Interviewer: What chemical problem does this site on the DUF924 domain-containing protein from Gammaproteobacteria pose?

Designer: Its helices and loops mix aromatic and aliphatic side chains with charged ones. A binder has to cover the greasy patches without leaving nearby polar groups stranded from water. All structures and effects here are computed, not measured, with each effect coming from a comparison of predicted interfaces.

Interviewer: The target sequence is: MVFEKVNEILHFWFGTDKENFLSHSDKWWKTDPQFDEEVRKRFGEVHHLAAEGELAVWLNQPQSCLAYIILLDQFSRNMYRGTPLAFAQDPLAKAATFKGREHKLDKELNLIQRQFFYLPLEHSEEINDQKLCLVLMKQLVDEAAKDHPQWLKTMEQGFDFAKRHYDIILNFGRFPHRNEILERESTQEELLFLSLPHSNF

The starting design, a minibinder, is: MEIDGVSGEDLFLALRTLPVLTQVAKRFGLNERADQVEFARRIAERPEIYSRFLEILAKGSDDETVERFVAYLRSL

Co-folded model of the target and the binder:
Amino acid sequence: MVFEKVNEILHFWFGTDKENFLSHSDKWWKTDPQFDEEVRKRFGEVHHLAAEGELAVWLNQPQSCLAYIILLDQFSRNMYRGTPLAFAQDPLAKAATFKGREHKLDKELNLIQRQFFYLPLEHSEEINDQKLCLVLMKQLVDEAAKDHPQWLKTMEQGFDFAKRHYDIILNFGRFPHRNEILERESTQEELLFLSLPHSNF
Amino acid sequence: MEIDGVSGEDLFLALRTLPVLTQVAKRFGLNERADQVEFARRIAERPEIYSRFLEILAKGSDDETVERFVAYLRSL
């Protein structure tokens, strides 16, 4: 059943330990072909349903809205790395973030889950979405510092990455590193930006 | 940590590097943006010079880096 997939997505991404939502965090921010293949195998069909608009009912509850966002924002990237399809569902994921926030569904989630609820804003090429993402990720830091110190470092890392994404959009109006994938011509300044790597000689 | 398949640390360093190099270009009289970008590109194409820039940048503020790197370039 499609609602059984909600729990499967959340257990796959966060694990089953209700006291430790960081148990799978080592897989979230790196490329791993075996992990990507498992995502394709287990969630490819439900991803297709979401992309076709078939799972709108998931947007009505906190856990299913979060699963919908992860499916379209995160699993698209696992399934389609290096292709435009990795980004193709970002508008739907972002719309779910906005709709869920309108109904305060994010407020029913723990701080780790809320980071992922907001990631479609971090992935947006609209500066106002980036500004909102900064506000929301800072609020997570403040809540962790007050009430959940065990998660403070993780919230601070999320806020730092949000600042980095904001700075890129502020400077270029888009993510230059997507230009080749999306067949967008880079400006000369973007080409220079992309060629200035190697921070740790 | 990766951002869309690229190093987030590399992207962040580039965000800091580009403004500092364009300020260095201004010290050599390059006041048009296109000239500043070309100057930065030529620095980045010279590995020994670019490595020195990064060493200086890692150890100081952006303003300190401009002063020290200008001095280095003038010594060549």

Each trial mutates the template, meaning the best design so far. What does G8N do?

Designer: Predicted binding is much weaker. Gly8, in the binder's first helix, only grazes the target's Arg164, and with asparagine the model cannot place the binder reliably. That faint contact explains little, though there may be no room for a side chain here.

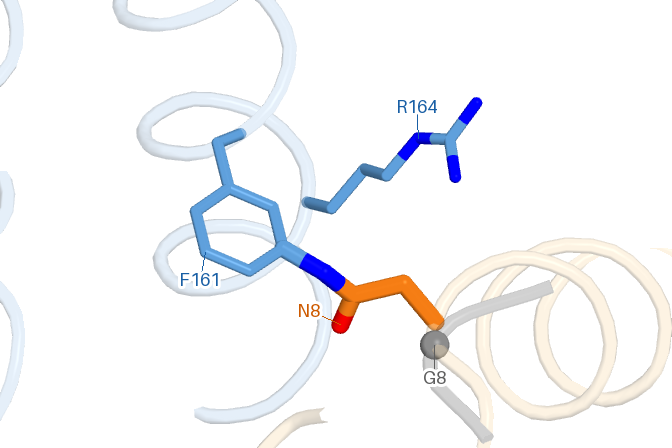
The G8N site with target residues Phe161 and Arg164, showing the old residue in gray, the new in orange and the target's in blue. These views use one predicted model apiece and draw its polar contacts as dashes; the text counts only contacts that most of the models share.

Interviewer: And A14R, in the same helix?

Designer: The predicted effect is strongly negative. Ala14 nestles against the target's Phe193 and Leu196, and the variant has no dependable binding mode. A long, charged side chain probably fits this nonpolar spot poorly.

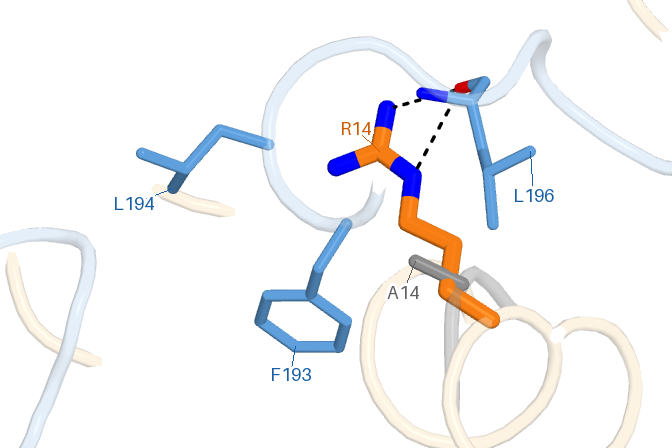
A14R beside target residues Phe193, Leu194 and Leu196.

Interviewer: What about E2L, in the binder's opening loop?

Designer: The modelled interface deteriorates sharply. Glu2 hydrogen-bonds to the target's Thr31 and pairs backbone to backbone with its Trp29. With leucine, whose side chain cannot hydrogen-bond, the placement becomes uncertain, suggesting that a polar group helps secure this loop.

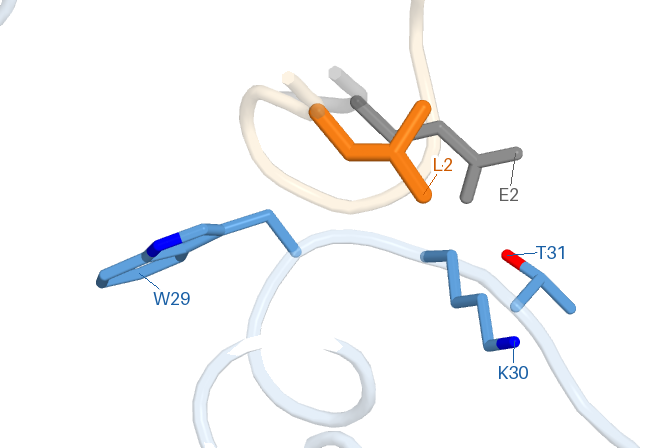
E2L with the target's Trp29, Lys30 and Thr31.

Interviewer: And E2D?

Designer: Predicted binding is about the same, so the template stays. Asp2 keeps both interactions and also bonds to the backbone of Thr31, while the binder's Val37 picks up the target's Leu192. The carboxylate seems to matter more than its reach.

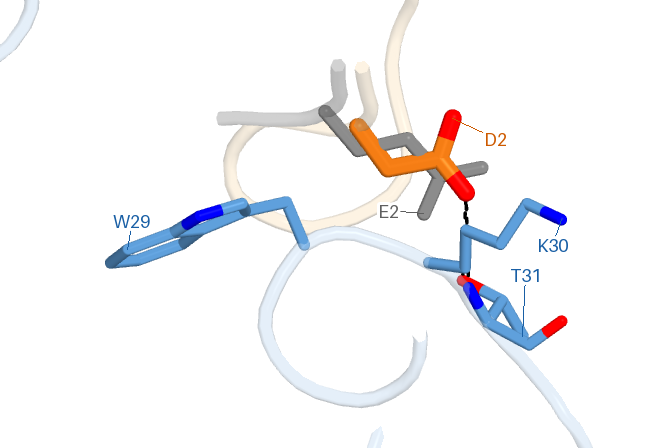
E2D with the target's Trp29, Lys30 and Thr31.

Interviewer: How do D10N and A44F fare together?

Designer: Their predicted effect is heavily negative. Asp10 lies against the target's Pro197, and Ala44, in the second helix, just brushes its Leu196. No trustworthy complex emerges for the variant. Lost charge or added bulk could be responsible, but this trial cannot separate them.

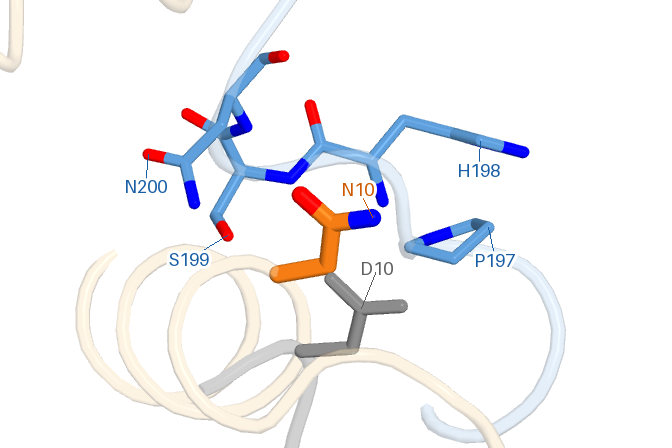
D10N, laid onto the earlier design's pose, near target residues Pro197, His198, Ser199 and Asn200.

Interviewer: What happens with P19N?

Designer: The modelled interface improves greatly, and this becomes the template. Pro19, in the first helix, has no consistent target contact, and Asn19 only skims the target's Asn171. The gains lie elsewhere: the binder's Asp10 hydrogen-bonds to His198, its Leu18 meets Phe172, and its Arg41 meets Leu192. Proline lacks the backbone hydrogen that helical bonding uses, so replacing it may let the helix settle better against the target.

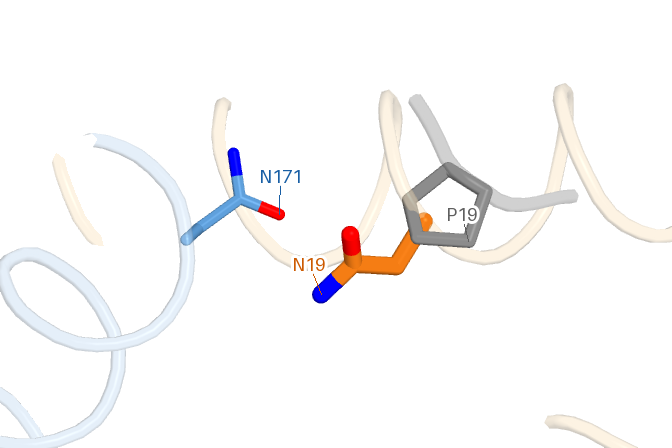
P19N beside the target's Asn171.

Interviewer: With Asn19 carried forward, what does D4N do?

Designer: It makes predicted binding far weaker. Asp4, in the opening loop, forms salt bridges with the target's Arg77 and Arg178, hydrogen-bonds to His177 and touches Phe87. Neutral Asn4 instead bonds to Arg81 and the backbone of Arg77. The binder's Glu2 also loses its bonds to Trp29 and Thr31, and its Arg41 leaves Leu192. I infer that negative charge here anchors the whole loop.

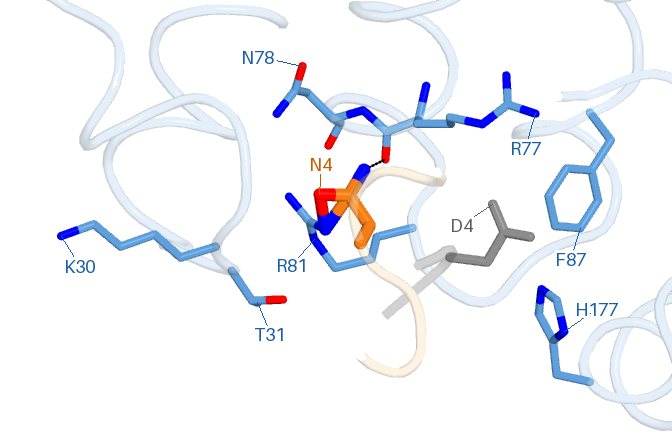
D4N among target residues including Arg77, Arg81, Phe87 and His177.

Interviewer: What about I3H with R41H?

Designer: The modelled interface deteriorates badly. The binder's Ile3 rests on His165, whereas His3 lies against Trp29. In the second helix, His41 keeps the target's Leu192 but lacks the hydrogen bond that Arg41 makes to Gln188. The binder shifts, and its Leu11 loses His177. Either mutation could be the cause.

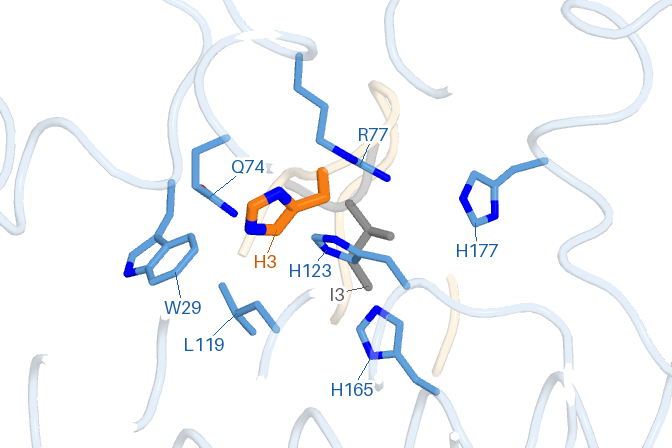
I3H among target residues including Trp29, Arg77, His165 and His177.

Interviewer: And D4E with V37I?

Designer: The predicted effect is neutral, and neither is kept. Glu4 preserves the salt bridges to Arg77 and Arg178 and the bond to His177, supporting the idea that charge is what counts. Ile37, in the second helix, touches the target's Glu189 and Leu192 just as valine does. The binder's Asp10 loses its bond to His198 at no evident net cost.

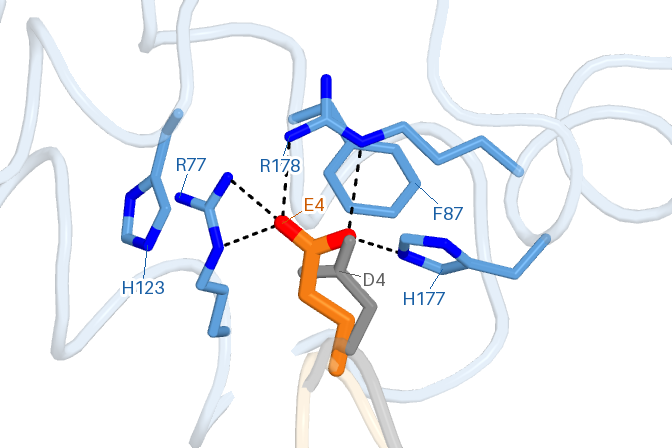
D4E with target residues Arg77, Phe87, His123, His177 and Arg178.

Interviewer: What comes of M1R with L18G?

Designer: Much weaker predicted binding. The binder's Met1 lies against Trp29 and Phe161, and its Leu18 against Phe172, Glu189 and Leu192. The variant's position is unresolved. Both mutations remove a hydrophobic side chain from aromatic neighbours, and glycine also tends to loosen helices, so either might do the damage.

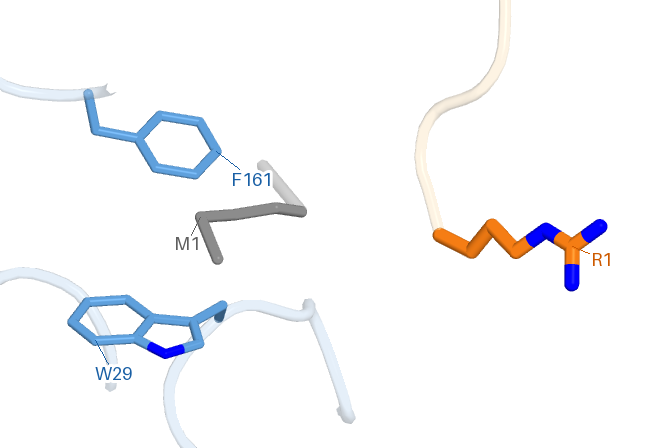
M1R, laid onto the earlier design's pose, with the target's Trp29 and Phe161.

Interviewer: And A14G with L18S?

Designer: The modelled interface deteriorates severely, leaving no reliable arrangement. Glycine removes the methyl group facing the target's Phe193 and Leu196, while serine puts a small polar group where leucine covers Phe172 and Leu192. Thinning the helix's nonpolar face is a plausible cause, though neither mutation is isolated.

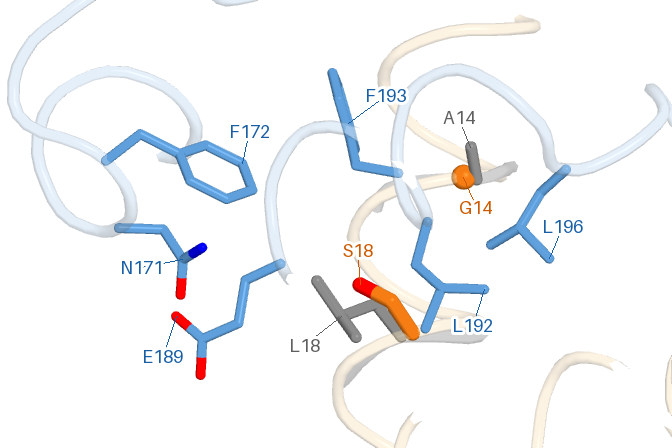
L18S and A14G facing target residues including Phe172, Leu192, Phe193 and Leu196.

Interviewer: What does V37I do alone?

Designer: Predicted binding is essentially unchanged. Isoleucine meets the same target residues, Glu189 and Leu192, so its extra carbon appears to fit without adding anything useful. Valine stays.

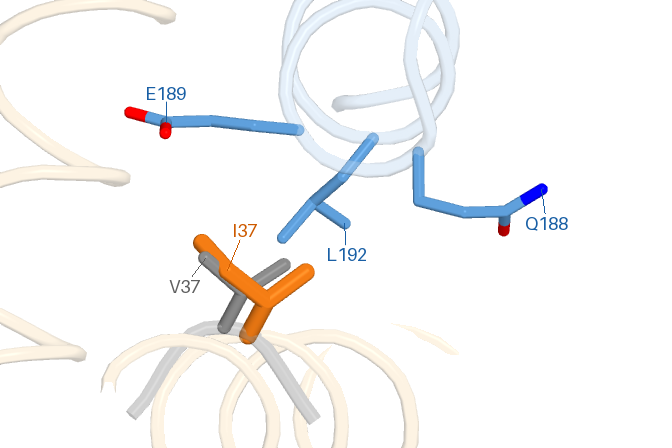
V37I near the target's Gln188, Glu189 and Leu192.

Interviewer: And S51E, in the third helix?

Designer: The modelled interface holds level. Neither serine nor glutamate makes lasting contact with the target, so the new charge presumably has little to act on. It is not adopted.

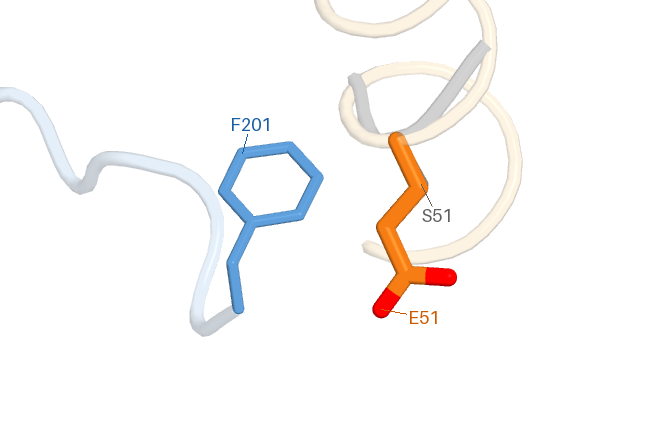
S51E with the target's Phe201.

Interviewer: How about I3L with D10E?

Designer: There is no clear predicted effect, and the template stands. Leu3 retains the target's His165 and also reaches Phe161 and His177. Glu10 stays against His198, with a backbone hydrogen bond to it. The pair preserves the original chemistry, and the wider contacts bring no apparent benefit.

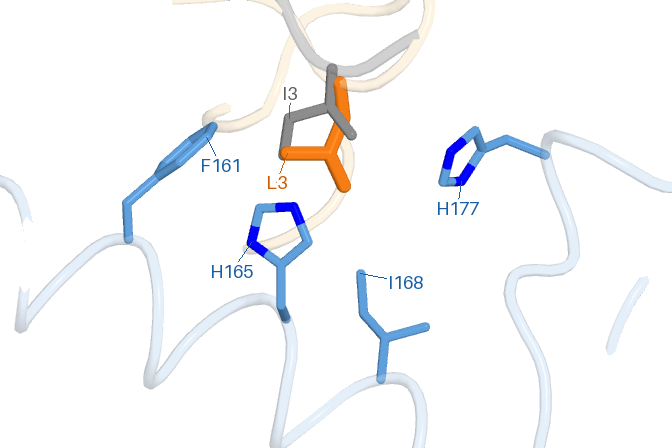
I3L among target residues Phe161, His165, Ile168 and His177.

Interviewer: What about F12L with V37P?

Designer: Predicted binding is drastically weaker. In the template, Phe12 covers the target's Phe161, Arg164 and Ile168, and Val37 meets Glu189 and Leu192. The model finds no convincing placement for the variant. Leucine gives up a broad aromatic surface and proline may distort the second helix, but their shares are unknown.

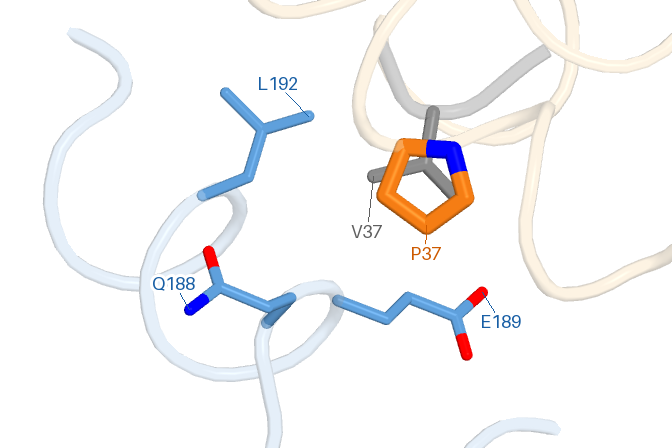
V37P near the target's Gln188, Glu189 and Leu192.

Interviewer: And E48K with L54M?

Designer: The modelled interface improves, and both enter the template. They sit in the third helix, where neither Glu48 nor Leu54 has a persistent target contact. Lys48 has none either, and Met54 only grazes the target's Pro197. Meanwhile the binder's Asp10 stops resting against His198, and its Tyr50 against Pro197. These contacts do not explain the gain, and neither mutation can be credited alone.

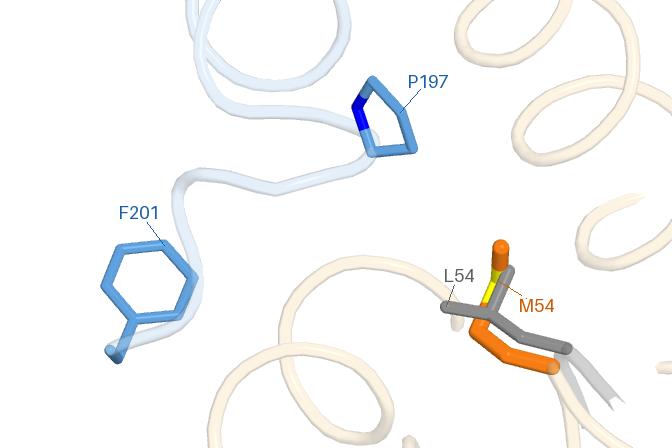
L54M with the target's Pro197 and Phe201.

Interviewer: Which design is best overall?

Designer: That one, carrying P19N, E48K and L54M. Its interface is modelled with confidence, and its predicted binding is far stronger than the starting design's.

Its sequence is: MEIDGVSGEDLFLALRTLNVLTQVAKRFGLNERADQVEFARRIAERPKIYSRFMEILAKGSDDETVERFVAYLRSL

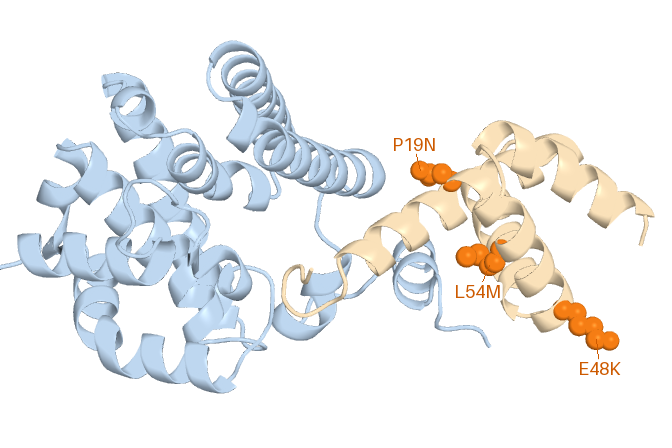
The whole final complex, with the target in pale blue, the binder in pale orange and side chains that differ from the start as orange spheres.

Interviewer: So what does this target want from a binder?

Designer: In the binder's opening loop, the predictions favor an acid at position 4 for the target's Arg77 and Arg178, and another at position 2 for Thr31. Aspartate or glutamate appears to serve at either. Along the first helix, they favor a nonpolar face of Leu11, Ala14, Leu15 and Leu18 against the target's Ile168, Phe172, Leu192, Phe193 and Leu196, with glycine kept at position 8 and asparagine over proline at 19. Keeping Met1, an aliphatic residue at 3, an acid at 10 and Phe12 looks prudent, though that evidence comes from paired mutations. Position 37 accepts valine or isoleucine.

The predictions disfavor removing the loop's acids or putting a large charged residue at 14 and, less certainly, shrinking Leu18 or placing proline at 37. They also reward looking beyond the closest contacts, since the gains come from positions that hardly meet the target.